# Side-chain swaps in a minibinder against a bacterial DinB family protein

The target was a bacterial DinB family protein.

Target sequence: MCALYGLEEQMTGRLQLLEELKRISENCCRLVSLAGAEHLDYRPQDNMRSLRELGNHLAQIPAIDLTILKGAKENEVQAAERELDRPDPAGWCEVLREGQQELHRYMERLSLDEYENNSGTAFYGRTQTHAQWLLEIITHMYHHRAQFFMYLKLNGYDVSTRTLYQ

Starting binder sequence: SLSPSQEIIFRIGLGQYQQMYLLLYGGKTPEEFDAYAEEVRRGEYEPPPGLTRLQREHAADLKEFFEIKDPER

Predicted complex (target, then binder):
């Protein structure tokens, strides 16, 4: 009985995070689609990503972070990033949706024990359980969504909190 | 009523409004954002004169963020 309660709570937690991943992914697709072609080369500073580079980076988070948690080496990650690069928001949305679905299936298929107790180690040395990785990936997306929103706002786009939470 | 993970996501969301605040209000500190955000959350924030359009919009956006995501709603 007590073990069953713990299992249901843990399954609900993973399901809540997978729903959050879907929600943030759909919102990011809507957000990046607002970018006009004339702003794709905009950078706030010379040492910051362009809007195009940020859009690609944001869109690639699910696919690339999954590859990293599964043990990809740095050069394999860099090759995957090049292969997933797209010139425009429609391509970014395709990459994002496919990556989100692949990450969803990967996490959903894990046993409870694998989800809670097995770890992936990034090429940069960080080791996290699958549950920790899923949350890390979601927060990584929120971080770059916020950056993308800021780029649009600074360029005069009519975006607001409602844009982020529709 | 939020799960531990939802609390973390809320804090990350709030942090993004902090980053925008610090950009729009050069020379302010994270502690000054915390005080400002609490005033906005309570409905007690009164914009001073002389704010830019983006500074005024930030307060409205933050207010709406609390209305949507504040775990105490």
């Amino acid at each position: 009985m007590c073990a069953l309660y713990g299992l249901e709570e843990q399954m609900t937690g993973r399901l809540q995070l997978l729903e959050e991943l879907k929600r943030i992914s759909e919102n990011c697709c809507r957000l990046v689609s607002l970018a006009g072609a004339e702003h794709l080369d905009y950078r706030p500073q010379d040492n910051m990503r362009s809007l195009r580079e940020l859009g690609n980076h944001l869109a690639q988070i699910p696919a690339i972070d999954l590859t990293i948690l599964k043990g990809a080496k740095e050069n394999e990650v860099q090759a995957a990033e090049r292969e997933l690069d797209r010139p425009d928001p429609a391509g970014w949305c395709e990459v994002l949706r496919e990556g989100q679905q692949e990450l969803h299936r990967y996490m959903e298929r894990l046993s409870l024990d694998e989800y809670e107790n097995n770890s992936g180690t990034a090429f940069y040395g960080r080791t996290q359980t699958h549950a920790q990785w899923l949350l890390e990936i979601i927060t990584h997306m929120y971080h770059h969504r916020a950056q993308f929103f800021m780029y649009l706002k600074l360029n005069g786009y009519d975006v607001s909190t409602r844009t982020l939470y529709q | 009523s939020l799960s531990p993970s939802q609390e973390i996501i809320f804090r990350i969301g709030l942090g993004q409004y902090q980053q925008m605040y610090l950009l729009l209000y050069g020379g302010k500190t994270p502690e000054e954002f915390d005080a400002y955000a609490e005033e906005v959350r309570r409905g007690e924030y009164e914009p001073p004169p002389g704010l830019t359009r983006l500074q005024r919009e930030h307060a409205a956006d933050l207010k709406e963020f609390f209305e949507i995501k504040d775990p105490e709603r």

All structures and binding outcomes here were predicted by computer, not measured.

## Design 1: I12L

Predicted binding went down with I12L. In the binder's first helix, I12 had rested against target T139 and Y142. Leucine kept only T139, and binder E57 also stopped packing against target K153. Since leucine and isoleucine are the same size, the position of the branch probably mattered. The starting design remained the running best.

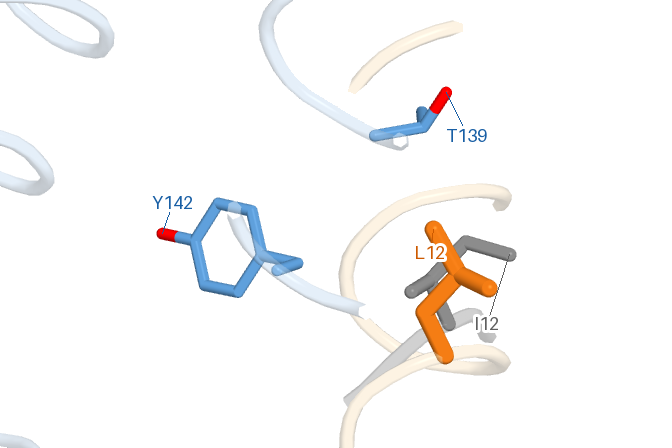
I12L beside target T139 and Y142, with the old side chain in gray, the new one in orange and target residues in blue. In every panel, a dashed line is a polar contact in that particular model; the text counts only contacts that most of the models share.

## Design 2: S5E

As for S5E, the binder ended up binding better in the prediction. Early in helix 1, S5 had only grazed target L17 and L135, whereas the longer glutamate lay against target G13 and L17. Other contacts shifted too: binder S3 gained a hydrogen bond to target Q16, and binder Q16 gained one to target R145, although some packing was lost. The benefit may therefore have been indirect. S5E was carried forward.

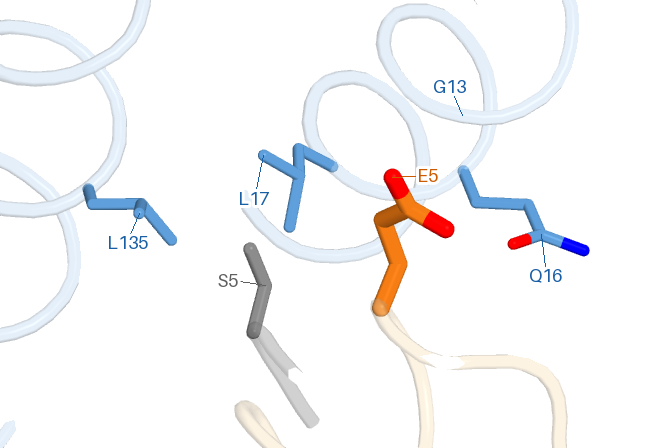
S5E with target G13, Q16, L17 and L135.

## Design 3: L54K

The binder was altered by L54K, and its predicted grip loosened greatly. L54, in helix 3, had packed against target K153. The variant could not be placed reliably, leaving its contacts unknown, but a positive charge beside a target lysine would plausibly be repelled. Leucine stayed.

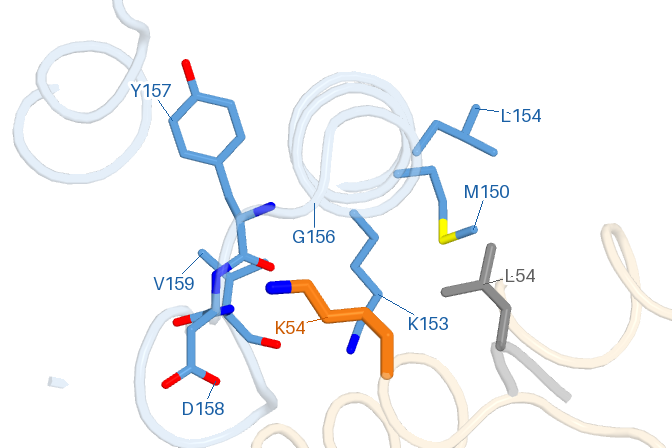
L54K, overlaid on the earlier design's pose, near target M150, K153, L154 and G156 through V159.

## Design 4: Q16E

According to the prediction, the Q16E variant bound far better than the running best. Binder Q16, in helix 1, had touched target Y142 and A146 and hydrogen-bonded to R145. Glutamate preserved the packing and turned the hydrogen bond into a salt bridge, while binder I12 regained target T139. Adding a complementary charge with almost no change of shape likely explained the gain. Q16E joined S5E in the running best.

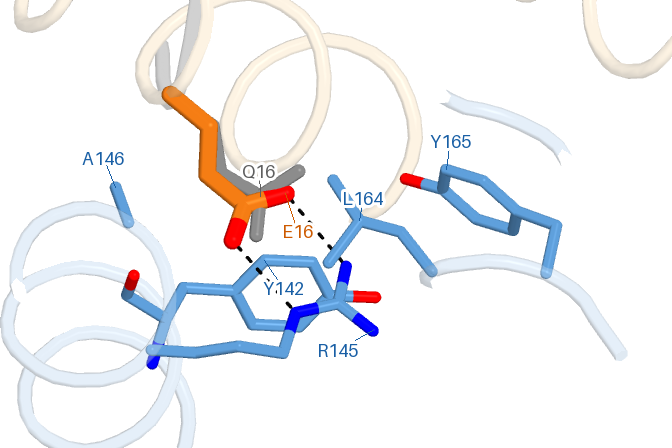
Binder Q16E with target Y142, R145, A146, L164 and Y165.

## Design 5: S3T

The S3T swap was roughly neutral for predicted affinity. Binder S3, in the loop before helix 1, had hydrogen-bonded to target Q16. Threonine, which also carries a hydroxyl, kept that bond and added packing against the same residue, with no evident benefit. Serine was retained.

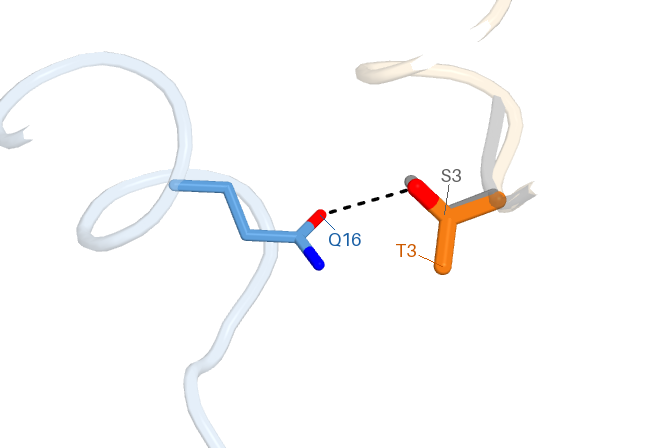
S3T beside target Q16.

## Design 6: E16Y

In modelled binding, the E16Y variant fell far short of the running best. Tyrosine lay against target A146, F149 and M150, giving up Y142 and the salt bridge to R145. Contacts near the binder's N-terminus also rearranged. The new hydrophobic packing apparently could not replace the charge pair, and E16 stayed.

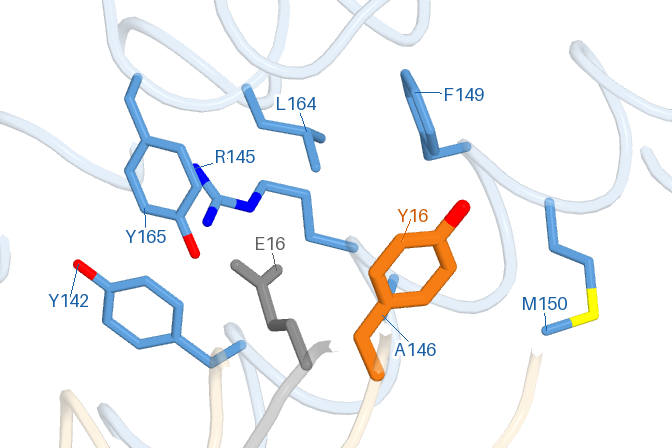
E16Y amid target residues including Y142, R145, A146, F149 and M150.

## Design 7: F65T

Predicted binding dropped sharply with F65T. In binder helix 3, F65 had leaned on target Y165, and the variant yielded no trustworthy bound structure. Small, polar threonine probably could not cover the tyrosine as an aromatic ring did, and it also suits helices less well. The swap was dropped.

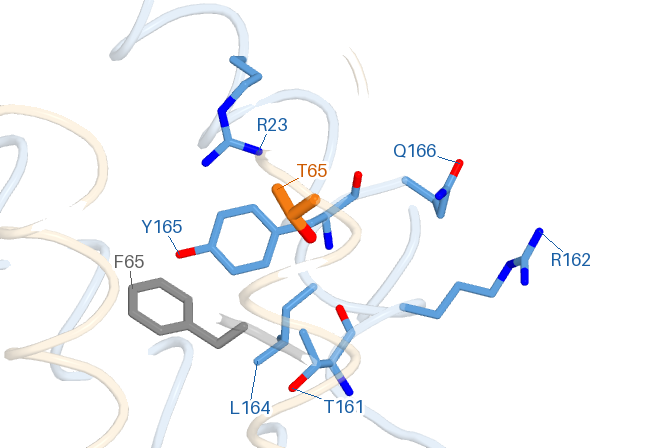
F65T, overlaid on the earlier design's pose, near target residues including T161, R162, L164 and Y165.

## Design 8: E64F

As for E64F, the binder ended up with far worse computed binding. E64, in helix 3, had lain against target T161 and R162, and in the starting design it had formed a salt bridge with that arginine. The variant's placement was uncertain, but a bulky, uncharged ring presumably suited this polar patch poorly. The running best was unchanged.

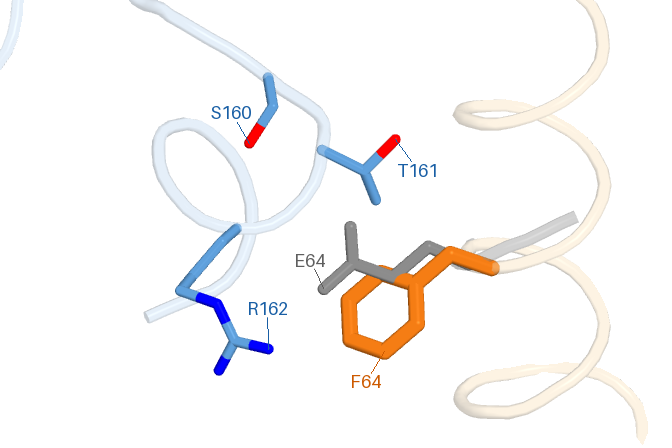
E64F with target S160, T161 and R162.

## Design 9: M20E

Altering the binder by M20E left its modelled grip much looser. M20, in helix 1, had nestled against target A146, F149 and M150, a nonpolar patch. No dependable complex emerged for the variant. Burying glutamate there would likely strip water from its charge with little compensation. Methionine was kept.

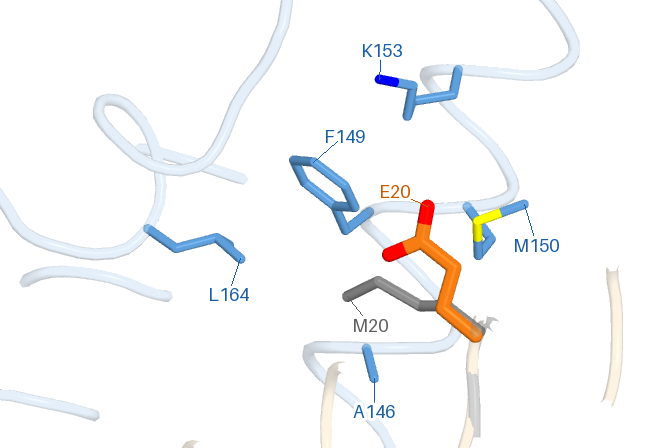
Binder M20E with target A146, F149, M150, K153 and L164.

## Design 10: K69F

The K69F variant was predicted to bind worse than the running best. At this helix 3 position, lysine and phenylalanine both contacted target Y165. Elsewhere, binder E5 picked up target Q16 and binder I12 lost target T139. These shifts did not clearly explain the decline. K69 remained.

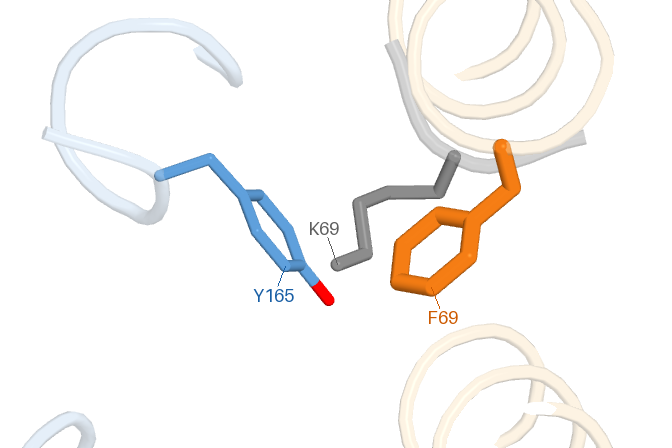
K69F beside target Y165.

## Design 11: E16M

The E16M swap greatly reduced expected affinity. Methionine touched target A146, F149 and L164 but lost Y142 and the salt bridge to R145, and binder S3 lost its hydrogen bond. A flexible nonpolar chain thus fared much as tyrosine had, strengthening the inference that this position needed a negative charge. Glutamate again stayed.

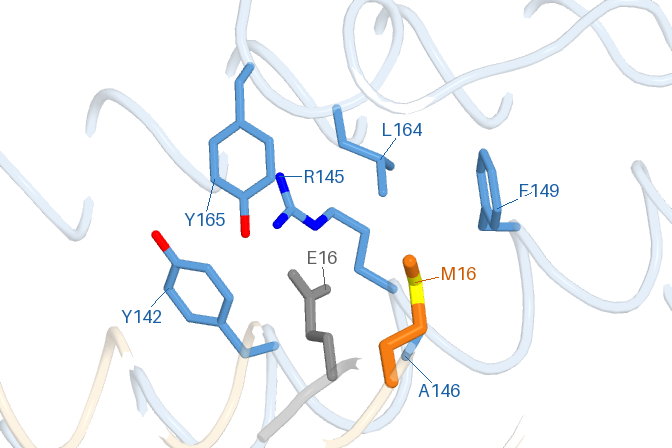
E16M amid target residues including Y142, R145, A146, F149 and L164.

## Design 12: Y17M

The Y17M variant's predicted binding lagged far behind that of the running best. Binder Y17, in helix 1, had hydrogen-bonded to target T161. Methionine still reached T161 but, lacking a hydroxyl, merely packed there. The lost bond was a likely cause, though the missing ring may also have counted. Tyrosine was retained.

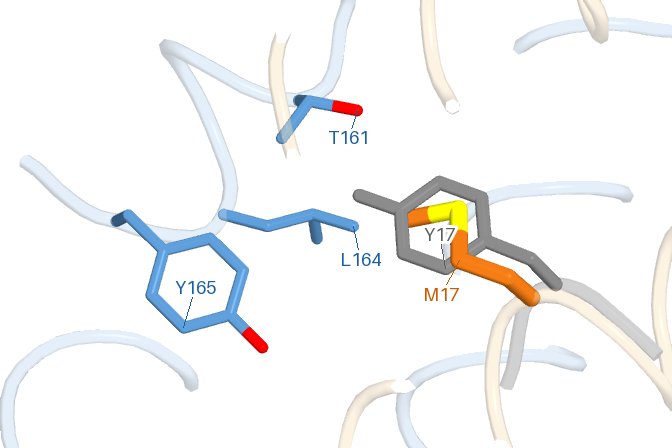
Y17M with target T161, L164 and Y165.

## Design 13: E64Q

With E64Q, computed binding went down steeply. Binder E64 had contacted target T161 and R162, while the variant had no reliable placement. Glutamine has nearly the shape of glutamate without the charge, so lost attraction to R162 could account for both this result and E64F better than bulk could. The swap was set aside.

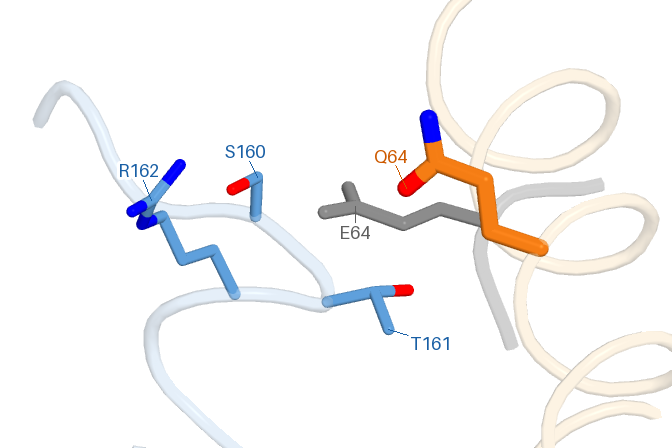
E64Q, overlaid on the earlier design's pose, with target S160, T161 and R162.

## Design 14: E57Y

As for E57Y, the binder was predicted to end up binding far worse. E57, in helix 3, had formed a salt bridge with target K153. The new contacts could not be established, but neutral tyrosine cannot supply that charge pair, which probably explained the loss. E57 stayed.

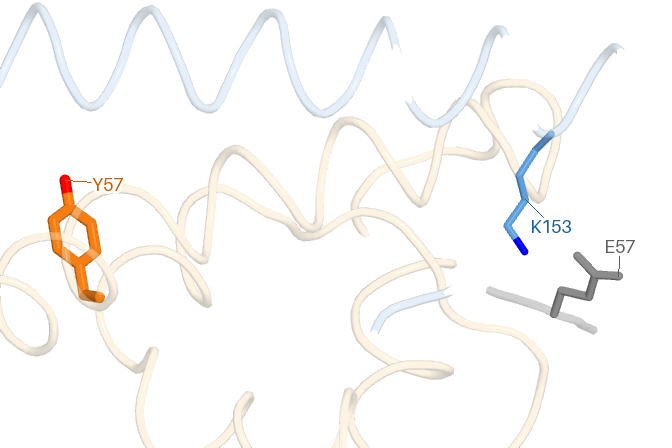
E57Y, overlaid on the earlier design's pose, beside target K153.

## Design 15: L23F

The binder was altered by L23F, and its predicted grip tightened. In the running best, L23 of helix 1 had touched target M150. Phenylalanine spanned both M150 and L154, although binder M20 lost contact with target A146. The larger ring seemed to cover this hydrophobic surface more fully. L23F was carried forward with S5E and Q16E.

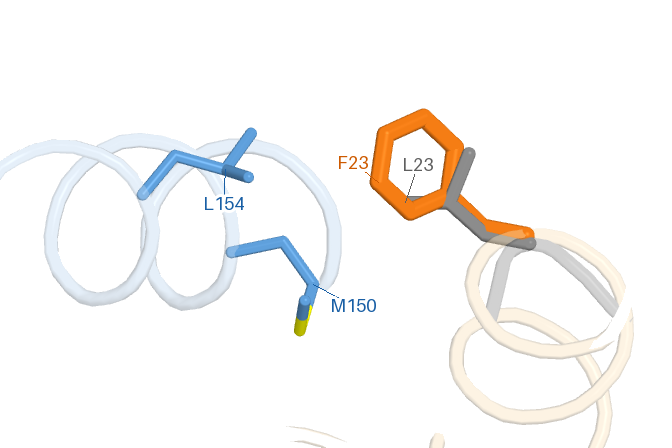
L23F with target M150 and L154.

## Design 16: L62K

According to the prediction, the L62K variant bound far worse than the running best. L62, in helix 3, had only brushed target T161, and the variant could not be positioned with confidence, so interface contacts offered little explanation. The leucine may instead have supported the binder's own fold, which a charge could disturb. It was kept.

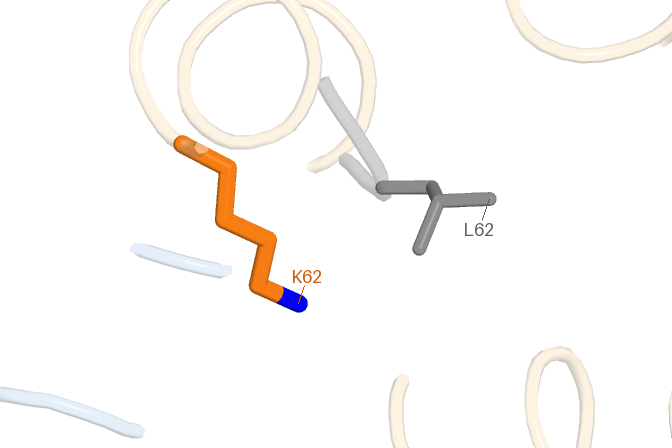
L62K, overlaid on the earlier design's pose, with no target residue near enough to draw.

## Design 17: E5G

The E5G swap left predicted affinity about the same. Glycine gave up the packing against target G13 and L17 and only skimmed target Q16, which binder Q6 no longer packed against. This suggested that the earlier gain from S5E had not depended on glutamate's own contacts. The running best kept E5.

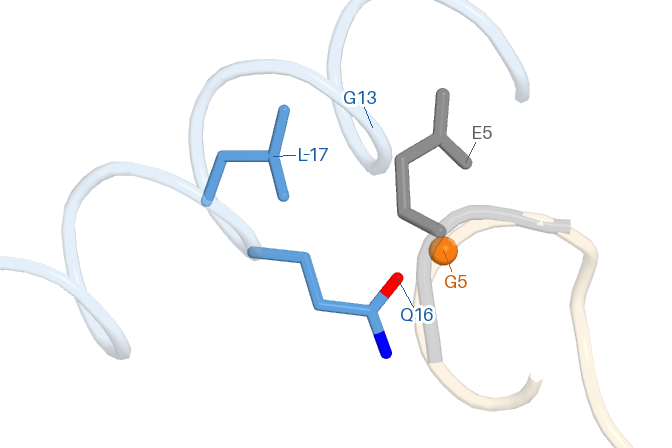
E5G with target G13, Q16 and L17.

## The best design and what the target wants

The best design overall carried S5E, Q16E and L23F. It was predicted to bind far better than the start, with a confidently modelled interface.

Final binder sequence: SLSPEQEIIFRIGLGEYQQMYLFLYGGKTPEEFDAYAEEVRRGEYEPPPGLTRLQREHAADLKEFFEIKDPER

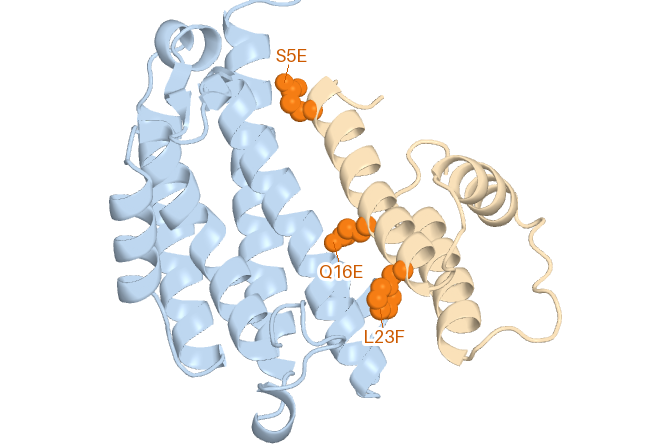
The final complex, with the target in pale blue, the binder in pale orange and side chains that differ from the start as orange spheres.

The predictions favor acidic binder residues facing the target's basic ones: E16 at R145, E57 at K153 and E64 at R162. Binder D61 also paired with target K153, though it was never varied. At positions 16 and 64, even glutamine was far inferior.

They also favor nonpolar side chains over target F149, M150 and L154, supplied by binder M20, F23 and L54. Beyond that patch, they prefer isoleucine at binder position 12 against target T139 and Y142, a hydrogen-bonding tyrosine at 17 for target T161, and phenylalanine at 65 with lysine at 69 against target Y165. Binder positions 3 and 5 allowed some latitude, with threonine matching serine at 3 and glycine matching glutamate at 5.

The predictions argue against neutralizing the acids at binder positions 16, 57 and 64, or placing charges at 20, 54 and 62. A new aromatic ring was favored only at 23, where it extended an existing hydrophobic contact.